The target is a tetratricopeptide repeat-containing protein from Reichenbachiella.

Target sequence: MKNTIKTITFVVAAVLFMNTSSFASGAKEKAVEKAVSVVENGAPDDWMLLAEQADYLIKKNAGIANAKGWIQESLSIKEAPYNLEVMGDYYSKCNLNKQATEYYIKSMDAMKVENANVNTTHIQDKIAALR

Starting nanobody, numbered sequentially along the chain: DVQLQESGGGLVQAGGSLRLSCAASGSISSFEAVGWWRQAPGKEREFVARILSSGKIQLADSVKGRFTISIDSAENTLALQMNRLKPEDTAVYYCFARDDDAYWGQGTQVTVSS

Here is the predicted structure of the unmutated complex.
Amino acid sequence: MKNTIKTITFVVAAVLFMNTSSFASGAKEKAVEKAVSVVENGAPDDWMLLAEQADYLIKKNAGIANAKGWIQESLSIKEAPYNLEVMGDYYSKCNLNKQATEYYIKSMDAMKVENANVNTTHIQDKIAALR
Amino acid sequence: DVQLQESGGGLVQAGGSLRLSCAASGSISSFEAVGWWRQAPGKEREFVARILSSGKIQLADSVKGRFTISIDSAENTLALQMNRLKPEDTAVYYCFARDDDAYWGQGTQVTVSS
């Protein structure tokens, strides 16, 4: 009885571990499917939407190729503090710290053009974290 | 590295037609999105038309019923058929393609005279 219970418990734990791994993989695939649907159903010139969906995928560490294409299109329509920061986040995710820093600086400069007194602490912290 | 080259621009009378083509160095059908944008003097670049890899076609409201977008797989080109042209259609027209990068052509001038 004791050995049978221990065997069942071990098998259940192994199955839960495998299911957890499969669930995590499935969650990334669903995140990409959701983001692709949002982009396809959105207005083609909505640079904010493109940046938002790229940001979402970067944070999920999913669909990095889609995120790259979307953020590049977003920036080609309009450069704004938000999408410049997202491009920096993309480069940071890729361990391209020089490029990430360049885009974070562009983002800070764009923030200051919009409002000279804007707080840029969050993006300065991102630059510092790149080492 | 994908290169896009537009052709077919020119001067046309109002009410006339023009066909733009965009040649791609890579397979045009492999992109997530391909399309056309335009920029008139003193105005922002504006969306004209696109084809998604799903086959969905989207057109700007200002060109619906007048413009048709298509892919010629045999020639590996993207086309924009522009009918019933208006002076307001005068612009530089840019070919656009997106996969894991975004690519733009250098543009072709379309001028519609009254």
């Amino acid at each position: 009885m004791k050995n049978t219970i221990k065997t069942i418990t071990f098998v259940v734990a192994a199955v839960l571990f495998m299911n957890t791994s499969s669930f995590a993989s499935g969650a990334k695939e669903k995140a990409v499917e959701k983001a692709v649907s949002v982009v396809e159903n959105g207005a083609p010139d909505d640079w904010m939407l493109l940046a938002e969906q790229a940001d979402y995928l970067i944070k999920k560490n999913a669909g990095i190729a889609n995120a790259k294409g979307w953020i590049q299109e977003s920036l080609s329509i309009k450069e704004a503090p938000y999408n410049l920061e997202v491009m920096g986040d993309y480069y940071s995710k890729c361990n391209l710290n020089k490029q990430a820093t360049e885009y974070y600086i562009k983002s800070m400069d764009a923030m200051k053009v919009e409002n000279a007194n804007v707080n840029t602490t969050h993006i300065q912290d991102k630059i510092a974290a790149l080492r | 590295d994908v290169q896009l080259q537009e052709s077919g621009g020119g001067l046309v009378q109002a009410g006339g037609s023009l066909r733009l083509s965009c040649a791609a160095s890579g397979s045009i059908s492999s992109f997530e999105a391909v399309g056309w944008w335009r920029q008139a003097p003193g105005k922002e670049r504006e969306f004209v038309a696109r084809i998604l890899s799903s086959g969905k076609i989207q057109l700007a409201d200002s060109v619906k019923g007048r413009f048709t977008i298509s892919i010629d797989s045999a020639e590996n080109t993207l086309a924009l058929q522009m009918n019933r042209l208006k002076p307001e259609d005068t612009a530089v027209y840019y070919c656009f393609a997106r996969d894991d990068d975004a690519y733009w052509g250098q543009g072709t001038q379309v001028t519609v005279s009254s």

All structures and binding outcomes here were predicted by computer rather than measured.

The first design made the nanobody swaps E32F in CDR1 and L52N in CDR2. E32 had grazed target N66, and L52 had rested against target E40. Predicted affinity decreased sharply. No reliable complex was modelled, so neither swap could be singled out, and the start remained the running best.

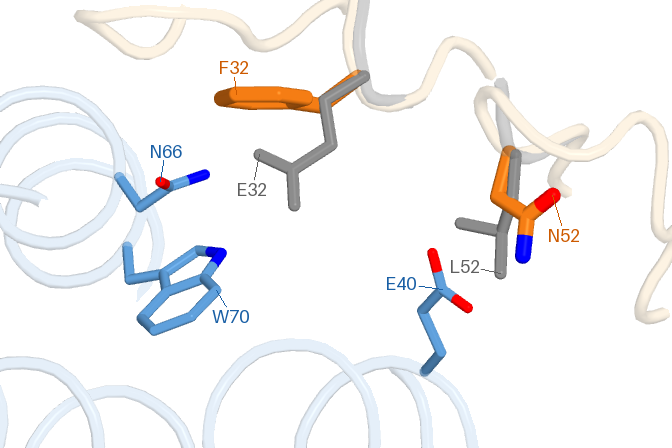
E32F and L52N on the earlier pose near target E40, N66 and W70, with old side chains gray, new ones orange and target residues blue. Dashes in these pictures mark polar contacts in a single prediction; the text goes by what most predictions agree on, which may be fewer bonds.

R98Y and D100A changed CDR3. R98 had lain against target G69, W70 and E73, forming a salt bridge with E73, while D100 had touched target A65. This was a much poorer predicted binder, with no dependable pose. Tyrosine cannot supply arginine's positive charge, which may have contributed.

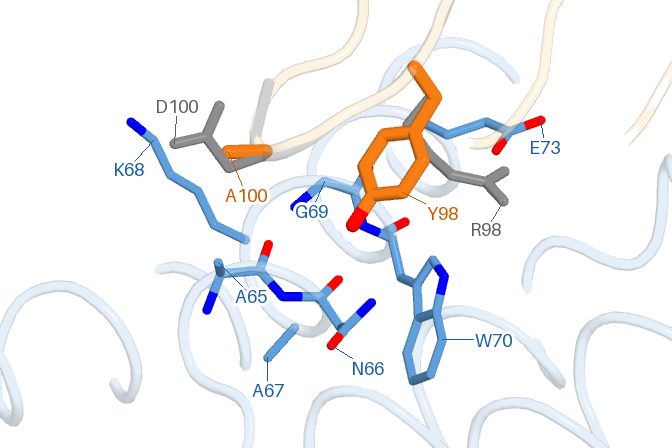
R98Y and D100A on the earlier pose, beside target A65, G69, W70 and E73.

Next came E32W, near target N66, and R50E, replacing a CDR2 arginine that leaned on target P44. Predicted affinity decreased steeply, and the binder's placement became uncertain. Tryptophan may have been too bulky, or glutamate unwelcome near the acidic target residues E40 and D45.

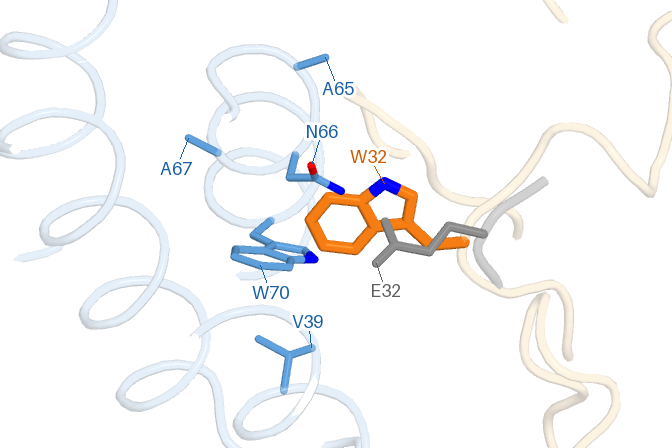
E32W on the earlier pose, near target N66 and W70.

D99G removed a CDR3 side chain at a position that only skimmed target A65 and G69. The design was a better predicted binder and became the running best. Glycine's contacts were just as faint, so they did not explain the gain.

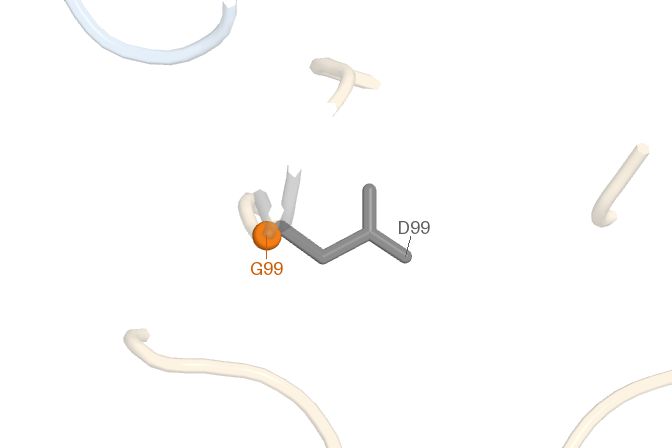
D99G, with no target residue close enough to draw.

G99R and D100N then altered that glycine and its neighbor, which sat against target A65. Predicted affinity decreased greatly, leaving no trustworthy pose. A long arginine may have fitted the loop badly, though its effect was not isolated.

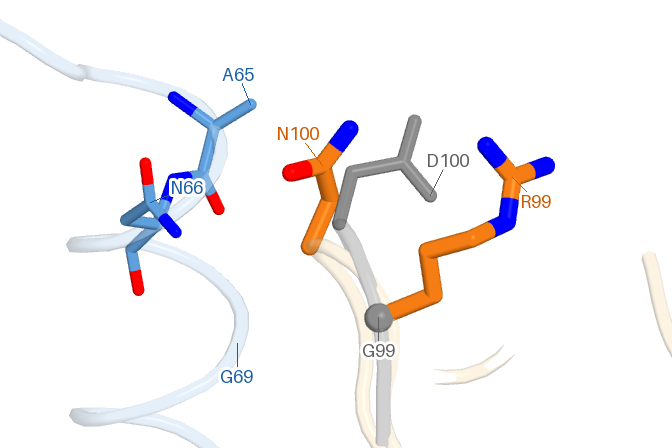
G99R and D100N on the earlier pose, by target A65, N66 and G69.

S53K changed a CDR2 residue with no steady target contact, and D101N replaced a CDR3 aspartate that had a salt bridge to target K68 and a hydrogen bond to target Q72. Predicted affinity increased, and both swaps were kept. K53 also lacked steady contact, while N101 hydrogen-bonded to both target residues. A neutral amide apparently served here without the salt bridge, although either swap could have supplied the gain.

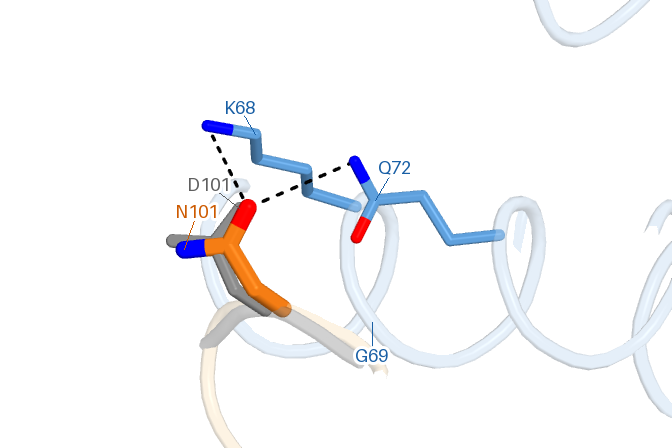
D101N beside target K68, G69 and Q72.

Q58I and N101E replaced a CDR2 glutamine lying on target P44 and the asparagine bonded to target K68 and Q72. The result was a far poorer predicted binder that could not be placed reliably. Glutamate may have been too long for a site that accepted aspartate and asparagine, or isoleucine unsuitable at 58.

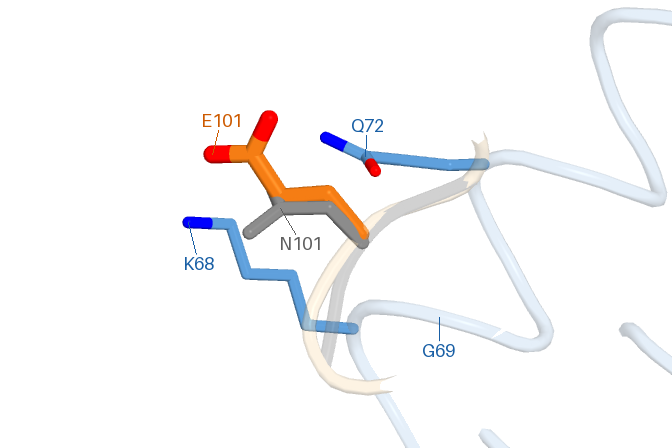
N101E on the earlier pose, near target K68 and Q72.

In CDR3, F96H and D100N changed residues touching target E73 and A65, respectively. Predicted affinity decreased. Both contacts survived, and H96 added a hydrogen bond to target E73. Binder Q58 left target P44 and bonded to the backbone of target E40. Extra hydrogen bonds were thus no guarantee of improvement.

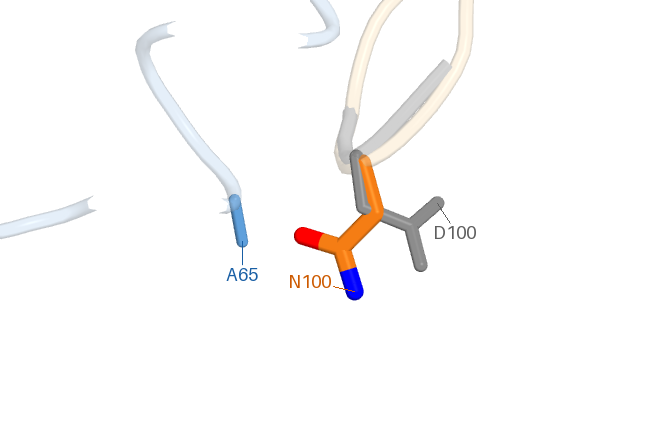
D100N next to target A65.

F96L and D100L put leucines at those same contacts with target E73 and A65. This design was a much poorer predicted binder, with no credible pose. Losing the aromatic ring, or making a polar loop position greasy, could have been responsible.

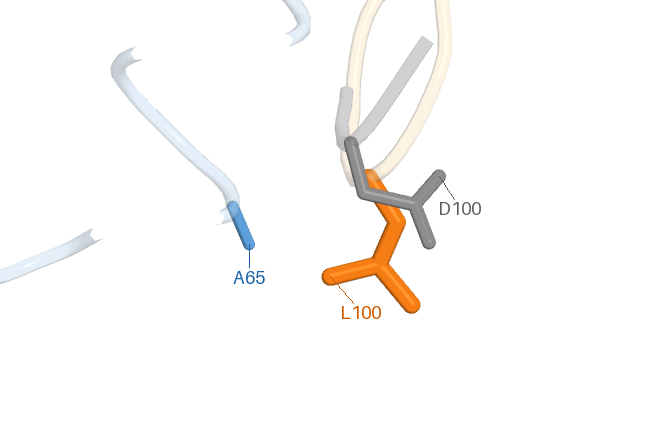
D100L next to target A65.

L52R and D100H enlarged the residues resting on target E40 and A65. A large decrease in predicted affinity followed. Both contacts remained and R52 bonded to the backbone of target V39 and E40, but binder N101 no longer nestled against target Q72. The added bulk may have disturbed the fit.

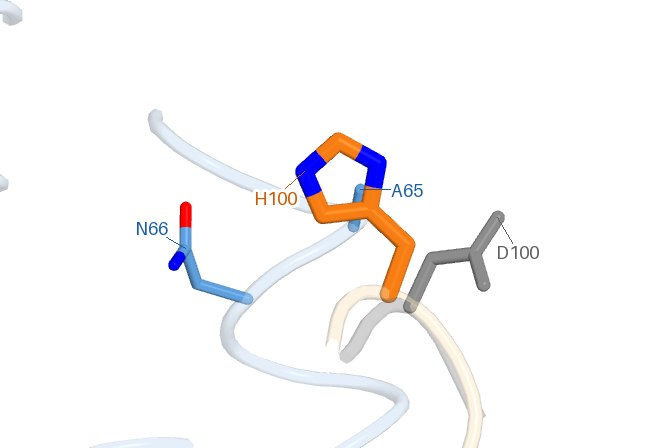
D100H near target A65 and N66.

E32D shortened a glutamate that by now hydrogen-bonded to target W70, and R98S removed the arginine spanning target G69, W70 and E73. Predicted affinity decreased heavily, and no convincing complex emerged. As with R98Y, loss of the salt bridge was a plausible cause.

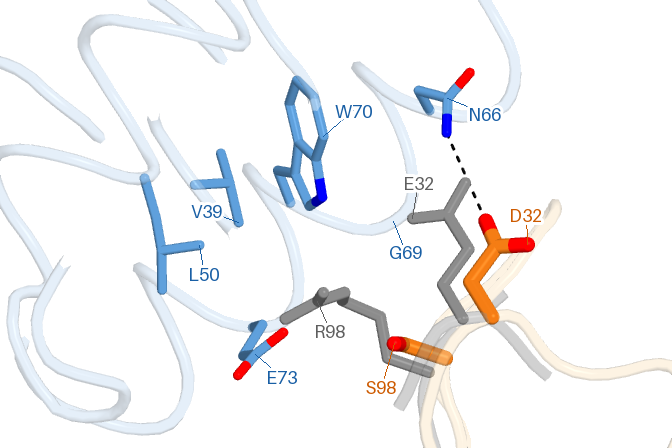
E32D and R98S among target N66, G69, W70 and E73.

L52V trimmed the leucine on target E40, while G99D restored aspartate at the faint contact with target A65 and G69. This better predicted binder became the running best. V52 still met target E40, and three other binder residues gained hydrogen bonds: R50 to the backbone of target E40, S54 to the same glutamate, and K56 to target N41. D99 remained peripheral. Since glycine had earlier beaten aspartate there, valine was the likelier source of the gain, perhaps by letting CDR2 settle closer.

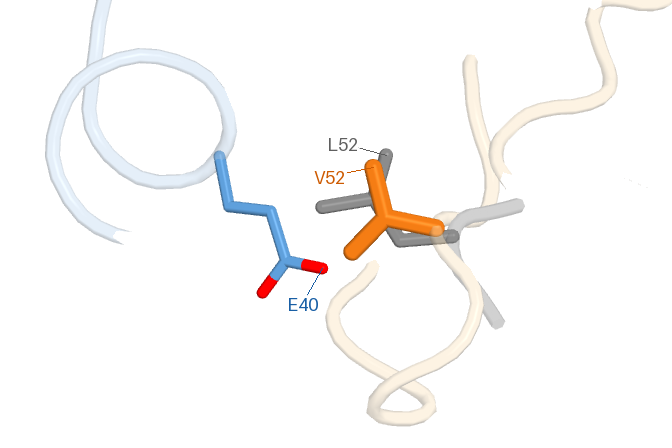
L52V against target E40.

E32D was then paired with A102I in CDR3. E32 had been brushing target N66, and A102 had touched target Q72 and E73, with a backbone hydrogen bond to Q72. Predicted affinity increased, and both swaps were carried forward. D32 stayed marginal, and I102 touched both of alanine's partners. The backbone bond to target Q72 now came from binder D100, while framework W104 lost its hold on target S76. Isoleucine may have covered the helix more fully. Tolerance of D32 also pointed to R98S as the earlier culprit.

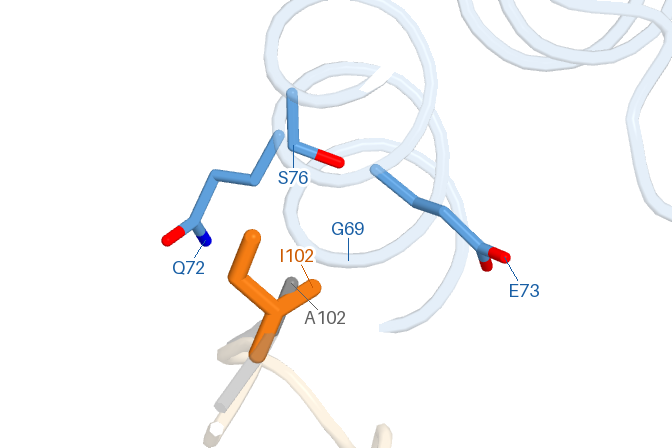
A102I beside target Q72, E73 and S76.

Q58T and D100S followed. Q58 had touched target P44 and bonded to the backbone of target G42. D100 had touched target A65 and used its backbone to bond to target G69 and Q72. Predicted affinity was essentially unchanged, so the running best stood. The bonds to target G42 and Q72 disappeared while the other contacts held, suggesting that neither those bonds nor the charge at 100 were essential.

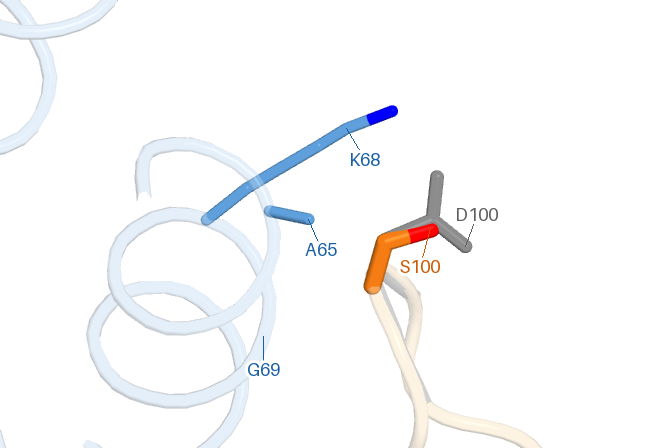
D100S near target A65, K68 and G69.

F96I and I102T changed two residues lying against target E73, the second also against target Q72. The design was a far poorer predicted binder. Yet those contacts persisted, T102 added hydrogen bonds to target G69, Q72 and E73, and binder W104 regained target S76, though binder D100 lost its bond to target Q72. The contacts did not readily explain the drop, but reduced nonpolar bulk was one possibility.

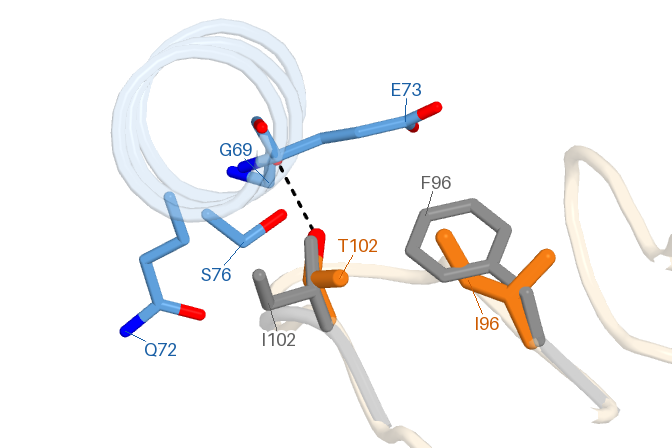
F96I and I102T near target Q72, E73 and S76, with the old binder laid onto the new pose.

K56L replaced the CDR2 lysine bonded to target N41, and I102N the isoleucine on target Q72 and E73. Predicted affinity decreased sharply, with no reliable pose. Leucine's side chain cannot hydrogen-bond and asparagine offers less nonpolar surface, so either could have mattered.

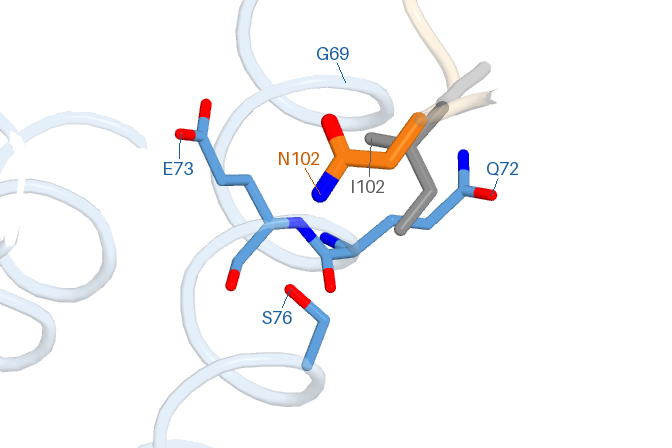
I102N on the earlier pose, by target Q72 and E73.

K53P changed a lysine that grazed target E40, and D100E lengthened the residue contacting target A65, G69 and Q72. This was about an equally good predicted binder, and the running best was retained. The contacts at both positions held, while binder D32 gained a hydrogen bond to target N66 and binder N101 lost one to target Q72. Position 100 bonded through its backbone, which may explain why glutamate could stand in.

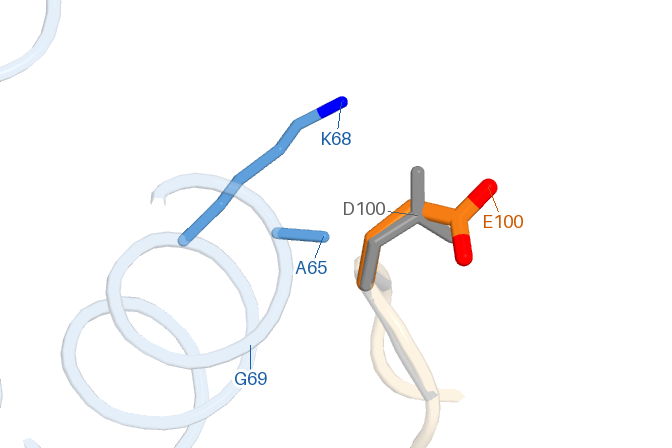
D100E near target A65, K68 and G69, with the old binder laid onto the new pose.

The best design overall carried E32D, L52V, S53K, D101N and A102I. It was a far better predicted binder than the start, with a confidently modelled interface.

Final sequence: DVQLQESGGGLVQAGGSLRLSCAASGSISSFDAVGWWRQAPGKEREFVARIVKSGKIQLADSVKGRFTISIDSAENTLALQMNRLKPEDTAVYYCFARDDNIYWGQGTQVTVSS

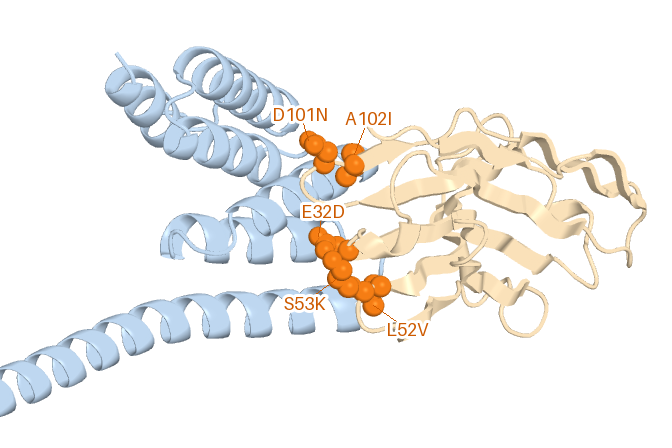
The final complex, with the target pale blue, the binder pale orange and side chains differing from the start as orange spheres.

The predictions favored a binder whose CDR3 lay along the target helix from A65 to E73. There they preferred arginine at 98 to pair with target E73, phenylalanine at 96 and nonpolar isoleucine at 102 to cover the helix, and a short amide at 101 to bond to target K68 and Q72. Position 100 accepted aspartate, serine or glutamate.

On the target stretch from E40 to D45, they favored a compact valine at binder position 52, with hydrogen-bonding side chains at 54 and 56. Binder F47, R50 and Q58 rested on target P44, and framework W37 on target D45 and I77.

The predictions argued against replacing R98 or F96, placing large aromatics at 32, putting glutamate at 50 or 101, and making 52 or 102 polar. Those warnings all came from paired swaps, so each remains an inference. Added hydrogen bonds alone were a poor guide to predicted affinity.